# Fitting a helical minibinder to a phage tail assembly protein

How does a binder cover oily side chains when acidic groups and exposed backbone lie right beside them? That is the problem posed by this site on a phage tail assembly protein from Romboutsia. Nonpolar surfaces gain from being buried together, whereas polar groups need new partners if they give up water.

The target sequence, which may be one domain of the protein: MNENKEVIEIEVIEHPNRLKLTKPIMIDGEEKKYIDYNTDNLTGGSIEKAIQSLQQRQMVVITPELDTPFHAHLFAIASGLDYTDIQRLSMKDYVAATGIIRDFFID

The starting binder, 73 residues long: NLRIRMLQEAQEQLSQGIEKTTKRLIEAIAEARKNPSKENERLVKHLANKLFLQITFHYHVSKALEEAIAAAQ

Folding the sequences together gives this model.
Amino acid sequence: MNENKEVIEIEVIEHPNRLKLTKPIMIDGEEKKYIDYNTDNLTGGSIEKAIQSLQQRQMVVITPELDTPFHAHLFAIASGLDYTDIQRLSMKDYVAATGIIRDFFID
Amino acid sequence: NLRIRMLQEAQEQLSQGIEKTTKRLIEAIAEARKNPSKENERLVKHLANKLFLQITFHYHVSKALEEAIAAAQ
């Protein structure tokens, strides 16, 4: 099992793909103090699905393609969670999660 | 038009990210050729996937920009 789940670095389990929550949340009856994510879980289909979700929303938003809800959808996919789980994060944790995705695309 | 300007800024930021990832990928490929290892091969795969996603998003932003410009005319 471990051989096919290797990350960029063996030691990465401690550091690189974990968002530590400042305010834990309950997901499926378990308290989550951190969220593990992997941007390698994203595909072109993830981008299209997130865009389609924004197009179905009727909100007063100038560029929904660039907004934090778009990034939140991608973070949910990268972490194997539902979008509604990401919506329940504290504001601080939500900004951190969506920032990870934004930085992924422009860095 | 604010939407047009924001999409143009995003397109430029994505273009810069694509350039950075392309350079990193070229360097990673060269290193993997020199020193084959699971770690080096995984980095190449990671950067290739990242580059593909950046190009895909850049395409969608570019298409949205074309539509916004057309709608403003």

All structures and outcomes here are computational predictions, untested by experiment. Every mutation is in the binder, and each variant is built on and compared with the reference, the best design so far.

## Lys38→Asp and Asn49→Ala

This pair is predicted to be very harmful. In the binder's second helix, Lys38 has no steady contact with the target, and Asn49 only grazes target Thr39, Asp40 and Leu42. The variant cannot be placed reliably, and such faint original contacts do not explain why. The starting design remains the reference.

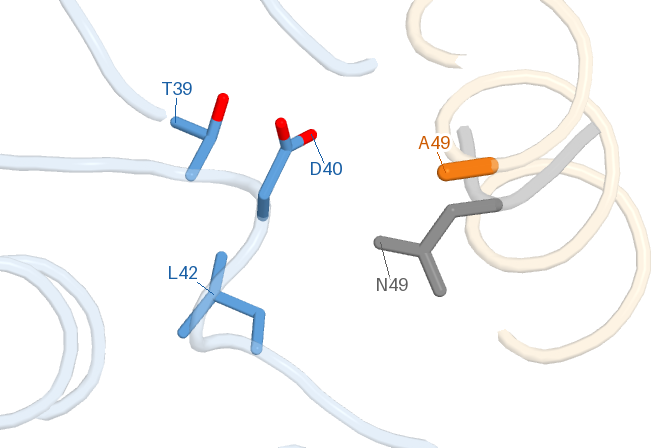
Asn49→Ala beside target Thr39, Asp40 and Leu42, with the old side chain gray, the new one orange and target residues blue, as in all the close-ups. Each close-up shows one of several predicted models, with close polar atoms joined by dashes; only those that persist from model to model count as bonds in the text.

## Leu14→Ile and Lys50→Phe

Predicted binding is much weaker, and both mutations are dropped. Leu14, in the first helix, rests against target Phe105, while Lys50, in the second, lies against target Phe104. The variant has no dependable binding geometry. Isoleucine branches close to the backbone and phenylalanine replaces a flexible, charged chain with a rigid ring, so either could spoil the fit.

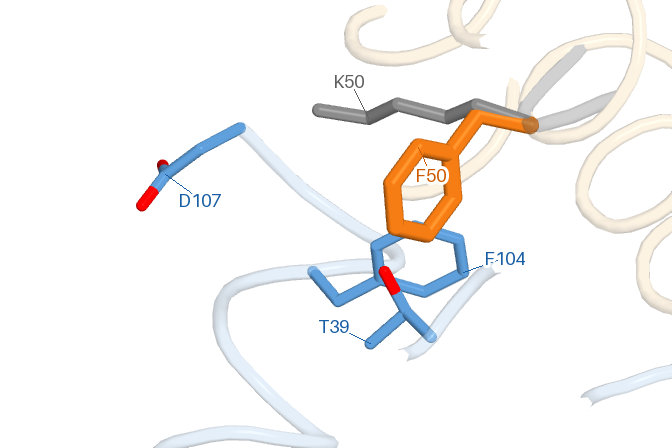
Lys50→Phe near target Thr39, Phe104 and Asp107, with the variant laid onto the earlier design's pose.

## Ala10→Leu and Lys38→Pro

This variant scores above the reference and replaces it. Ala10 sits against target Leu66, whereas the larger Leu10 only brushes target Glu65, Leu66 and Ile106. Position 38 still has no steady target contact. The binder's Leu2 loses target Ile62, and its Arg3 loses both a hydrogen bond to the Ile62 backbone and a salt bridge to Glu65.

These contacts do not account for the gain. Proline can suit the beginning of a helix, but its contribution cannot be separated from the leucine's.

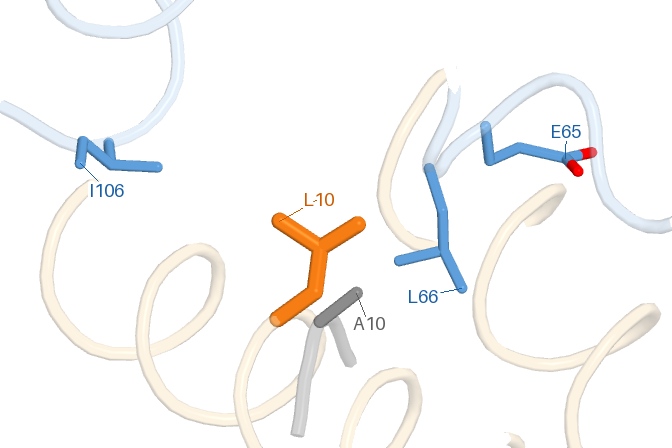
Ala10→Leu with target Glu65, Leu66 and Ile106.

## Leu53→Ala and Gln54→Lys

The predicted effect is strongly negative, so the reference stands. Leu53 nestles against target Leu42, Thr43 and Phe104. Its neighbor Gln54 lies against target Phe105 and hydrogen-bonds to that residue's backbone. No convincing complex emerges for the variant, plausibly because alanine removes hydrophobic bulk while lysine exchanges a neutral amide for a charge.

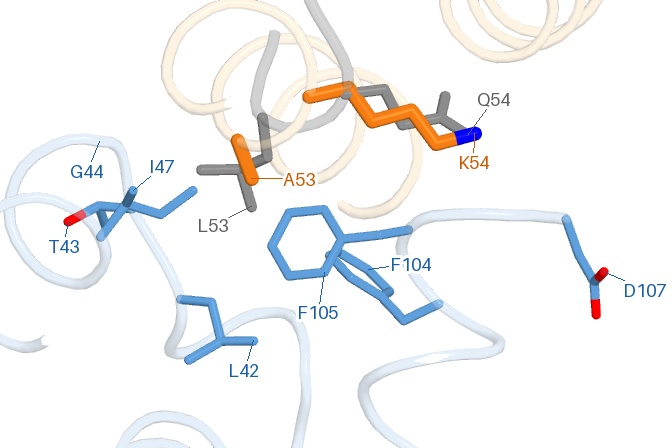
Leu53→Ala and Gln54→Lys among target Leu42, Thr43, Ile47, Phe104 and Phe105.

## Arg3→His and Gln54→Tyr

These mutations are expected to hurt badly and are not kept. In the reference, Arg3 leans on target Ile62, and Gln54 holds target Phe105 through packing and a backbone hydrogen bond. The variant's placement is uncertain. Both replacements tried at position 54 remove the amide and fare poorly, which suggests that it matters, although each comes with another mutation.

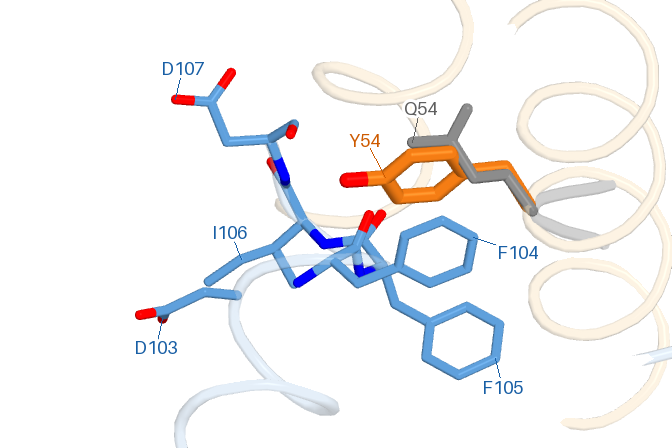
Gln54→Tyr near target Phe104, Phe105 and Ile106, with the variant laid onto the earlier design's pose.

## Arg3→Glu and Gln13→Ile

The variant scores far below the reference and is set aside. Glu3 meets target Ile62 just as arginine does, and Ile13 keeps glutamine's contact with target Ile106, so the contacts offer no explanation. One possibility is that a negative charge at position 3 is unwelcome near target Glu65.

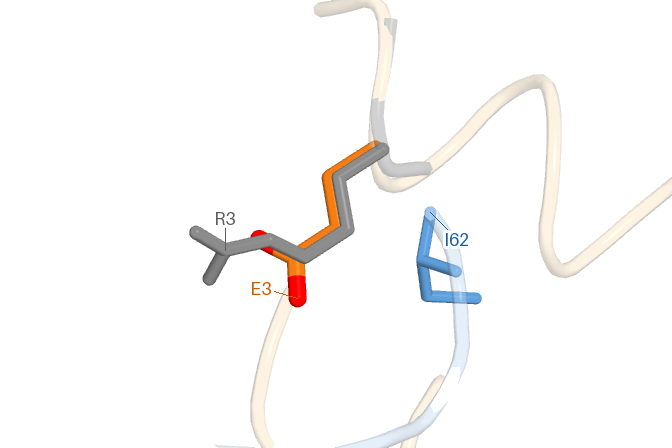
Arg3→Glu beside target Ile62, with the old binder laid onto the new pose.

## Lys20→Glu

On its own, this mutation is predicted to be highly harmful. Lys20, in the first helix, forms a salt bridge with target Asp107, while Glu20 finds no steady partner. The likely cause is that an attraction gives way to repulsion between like charges. Lysine stays.

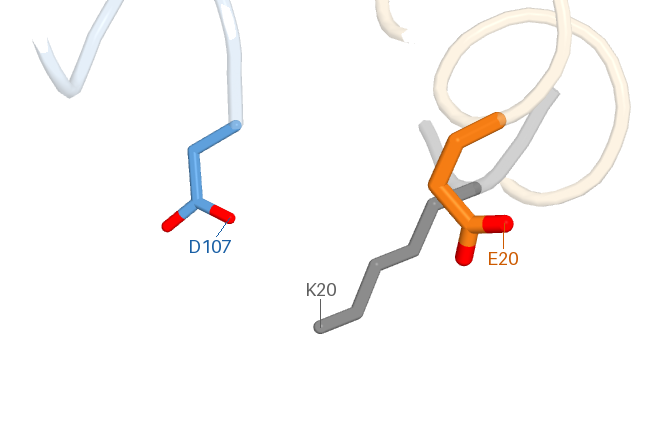
Lys20→Glu next to target Asp107.

## Leu7→Phe and Ala64→Val

Predicted binding becomes far weaker, leaving the reference unchanged. Leu7 contacts target Thr63 and Leu66, whereas Phe7 contacts Ile62 and Thr63. On the binder's second helix, Ala64 skims target Glu65, and Val64 presses against target Ile62 instead. Both side chains grow beside the same target loop and may crowd it: a new contact need not mean a better fit.

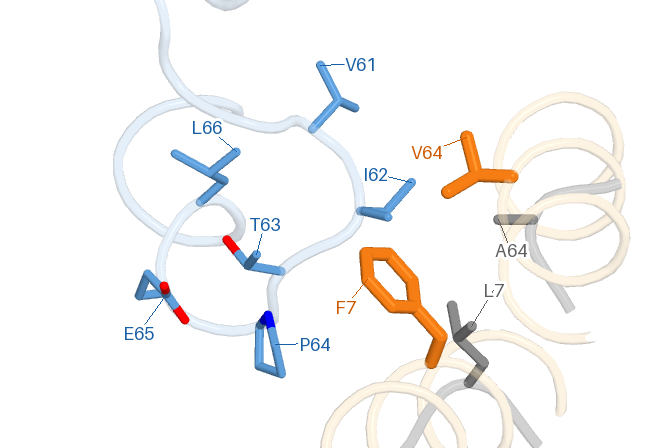
Leu7→Phe and Ala64→Val along the target segment from Val61 to Leu66.

## Lys50→Ala and Leu53→Ile

Here the predicted effect is large and negative, and neither mutation is retained. Lys50 lies along target Phe104 and hydrogen-bonds to the backbone of target Asp107, while Leu53 meets target Leu42, Thr43 and Phe104. The variant yields no trustworthy arrangement with the target. Alanine cannot supply lysine's reach or its side-chain hydrogen bond, and isoleucine, though as large as leucine, has a different shape.

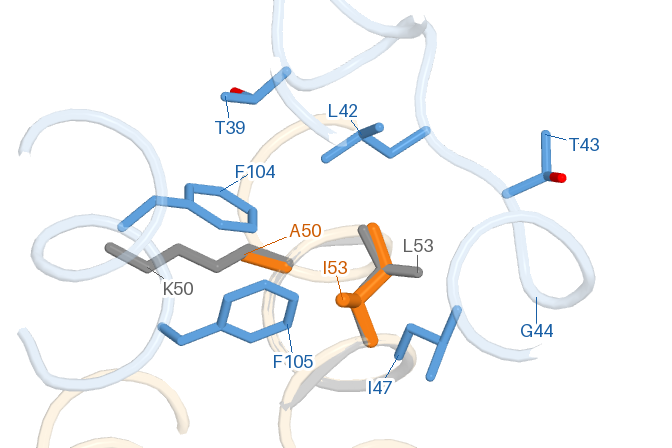
Lys50→Ala and Leu53→Ile near target Leu42, Thr43, Ile47 and Phe104, with the variant laid onto the earlier design's pose.

## Phe57→Leu

This mutation is predicted to be helpful, and the variant becomes the reference. Phe57, in the second helix, contacts target Glu65, Phe70 and Phe105. Leu57 keeps these partners and adds target Ile47, while the binder's Leu53 now also reaches Phe105. A smaller, nonaromatic side chain may let the helix settle more snugly into this hydrophobic patch.

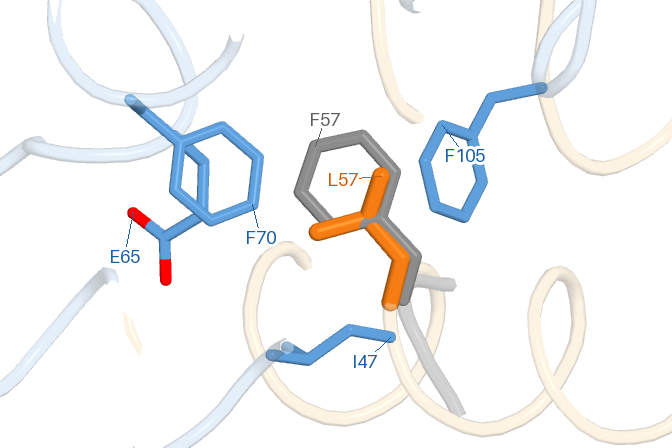
Phe57→Leu among target Ile47, Glu65, Phe70 and Phe105.

## Phe52→Leu and Leu53→Ala

Together these are expected to hurt severely, so both are discarded. Phe52 has only a glancing contact with target Gly44, which Leu52 loses. Leu53 spans target Leu42, Thr43, Ile47, Phe104 and Phe105, but Ala53 retains only Phe104. A new contact between binder His60 and target Glu48 does not compensate. The lost packing at position 53 is the likelier cause, though it is not tested alone.

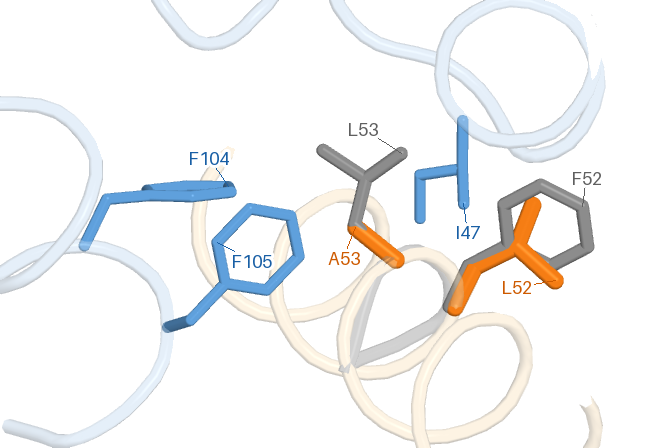
Phe52→Leu and Leu53→Ala with target Ile47, Phe104 and Phe105, the old binder laid onto the new pose.

## Leu10→Ala and Gly17→Ala

Predicted binding is stronger, and this variant is the new reference. Leu10 by now contacts target Glu65 and Leu66, and the restored alanine keeps only Leu66. Gly17 scarcely reaches target Ile106, but Ala17 sets a methyl group against it. The binder's Arg3 regains its salt bridge to target Glu65, and Lys50 gains a hydrogen bond to the target's Phe104 backbone. Binder Gln13 and His46 lose their packing against target Ile106 and Asp40, respectively.

Alanine favors a helix more than glycine does, and less bulk at position 10 may ease the approach to the target loop. Either could contribute.

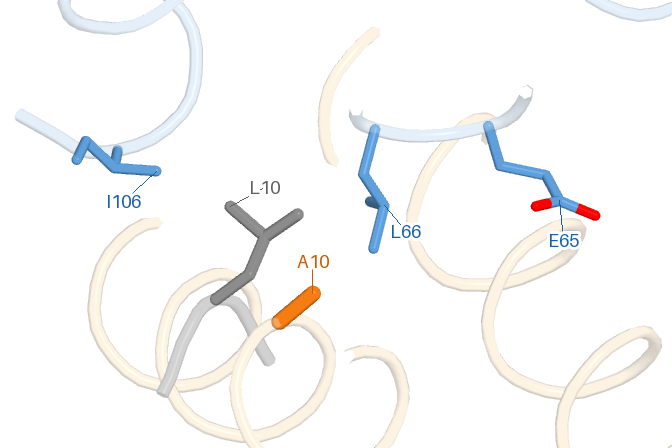
Leu10→Ala with target Glu65, Leu66 and Ile106.

## Met6→Ile and Asn49→Tyr

This pair scores far below the reference and is not carried forward. Ile6 preserves methionine's contact with target Thr63. Where Asn49 only grazes the target, Tyr49 packs against target Asp40 and Leu42 and hydrogen-bonds to their backbones. However, the binder's Arg3 loses its salt bridge to target Glu65, and Lys50 loses its bond to the target's Phe104 backbone. The local gain may come at the cost of shifting the binder.

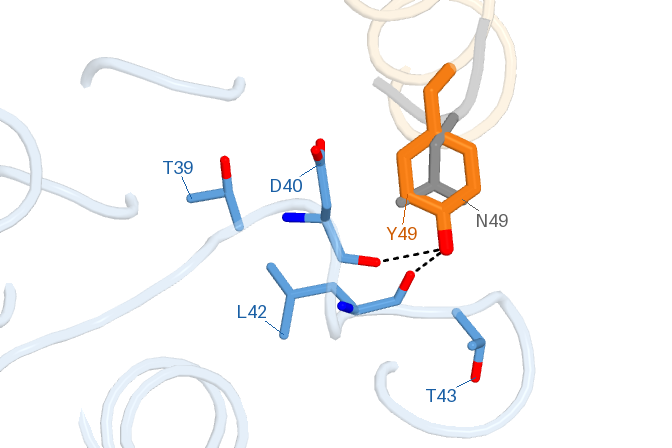
Asn49→Tyr beside target Thr39, Asp40, Leu42 and Thr43.

## Lys50→Tyr and His60→Gln

The combination is predicted to be very harmful, and the reference holds. Lys50 lies along target Phe104 and hydrogen-bonds to the backbones of Phe104 and Asp107, while His60 covers target Ile51. The variant has no reliable modelled position. Like phenylalanine and alanine, tyrosine lacks lysine's flexible chain and charged tip, a plausible common cause, although position 50 is never changed alone.

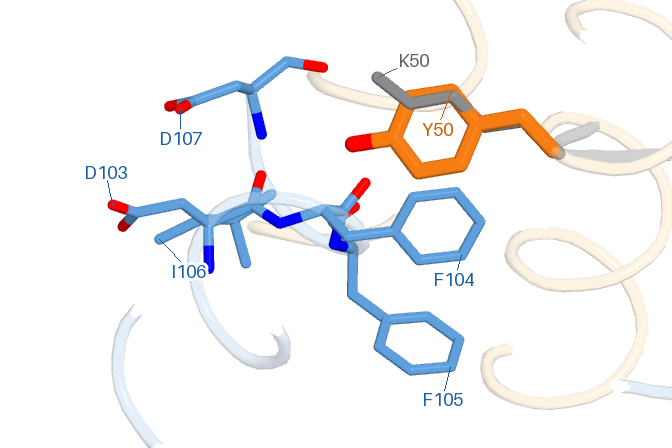
Lys50→Tyr near target Phe104, Phe105 and Asp107, with the variant laid onto the earlier design's pose.

## Leu7→Tyr and His60→Tyr

The predicted effect is negative, so neither tyrosine is kept. Tyr7 maintains leucine's contact with target Thr63, and Tyr60 adds target Ile47 to histidine's contact with Ile51. Meanwhile the binder's Arg3 loses its bonds to target Glu65 and the Ile62 backbone, and Lys50 loses its bond to the target's Phe104 backbone. Again, larger side chains may displace polar contacts elsewhere.

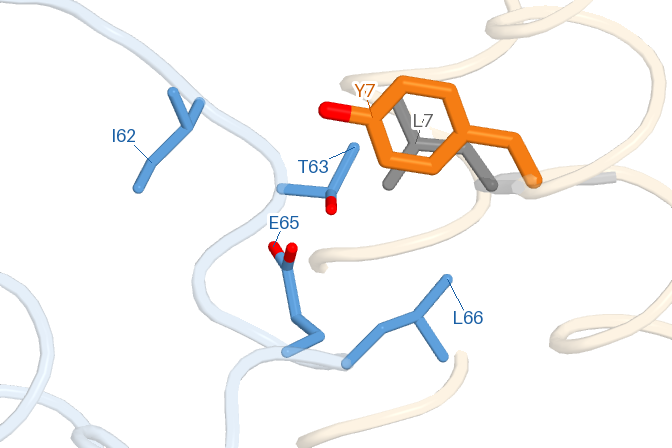
Leu7→Tyr beside target Ile62, Thr63, Glu65 and Leu66.

## Leu57→Tyr

Predicted binding is much weaker, and leucine is retained. Leu57 meets target Ile47, Phe70 and Phe105. Tyr57 keeps the phenylalanines and hydrogen-bonds to the backbone of target Glu65, but both it and the binder's Leu53 lose Ile47. Since phenylalanine also scores below leucine, an aromatic ring seems to fit this space less well, even with an added hydrogen bond.

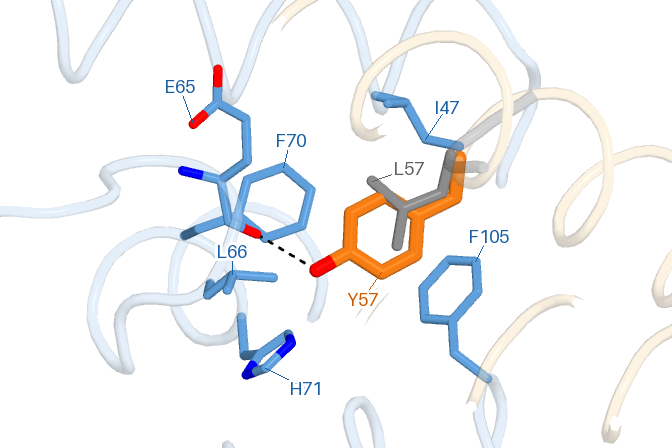
Leu57→Tyr among target Ile47, Glu65, Phe70 and Phe105.

## The resulting design

The best design is the Leu10→Ala and Gly17→Ala variant. It differs from the start by Gly17→Ala, Lys38→Pro and Phe57→Leu, scores far above it, and has a confidently predicted interface.

Its sequence: NLRIRMLQEAQEQLSQAIEKTTKRLIEAIAEARKNPSPENERLVKHLANKLFLQITLHYHVSKALEEAIAAAQ

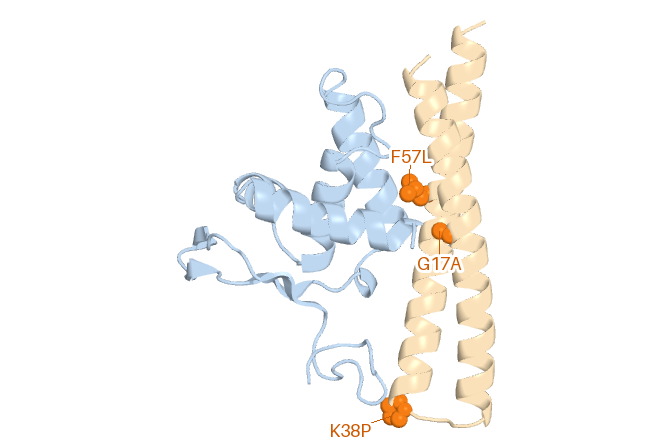
The whole final complex, with the target pale blue, the binder pale orange and the side chains that differ from the start as orange spheres.

## What this target wants from a binder

The predictions favor a closely fitted aliphatic center on the binder's second helix. Leu53 and Leu57 together cover target Leu42, Thr43, Ile47, Phe70, Phe104 and Phe105, flanked by binder Thr56, His60 and Val61. On the first helix, Met6 and Leu7 meet target Thr63, while small alanines at 10 and 17 sit against target Leu66 and Ile106.

Around this center, the predictions favor polar side chains that reach backbone and acidic groups. Binder Lys50 bonds to the backbone of target Phe104 and Asp107, and Gln54 to that of Phe105. Binder Arg3 engages target Ile62 and Glu65, and His46 bonds to target Asp40. Lysine suits position 20 beside target Asp107, although the final model shows packing there rather than a salt bridge.

The clearest things to avoid, from single mutations, are glutamate at 20 and phenylalanine or tyrosine at 57. Paired mutations also argue, less directly, against shrinking or reshaping Leu53, replacing Arg3, Lys50 or Gln54, and putting rings at position 7. The predictions favor preserving the fit of the whole interface over adding contacts at any one position.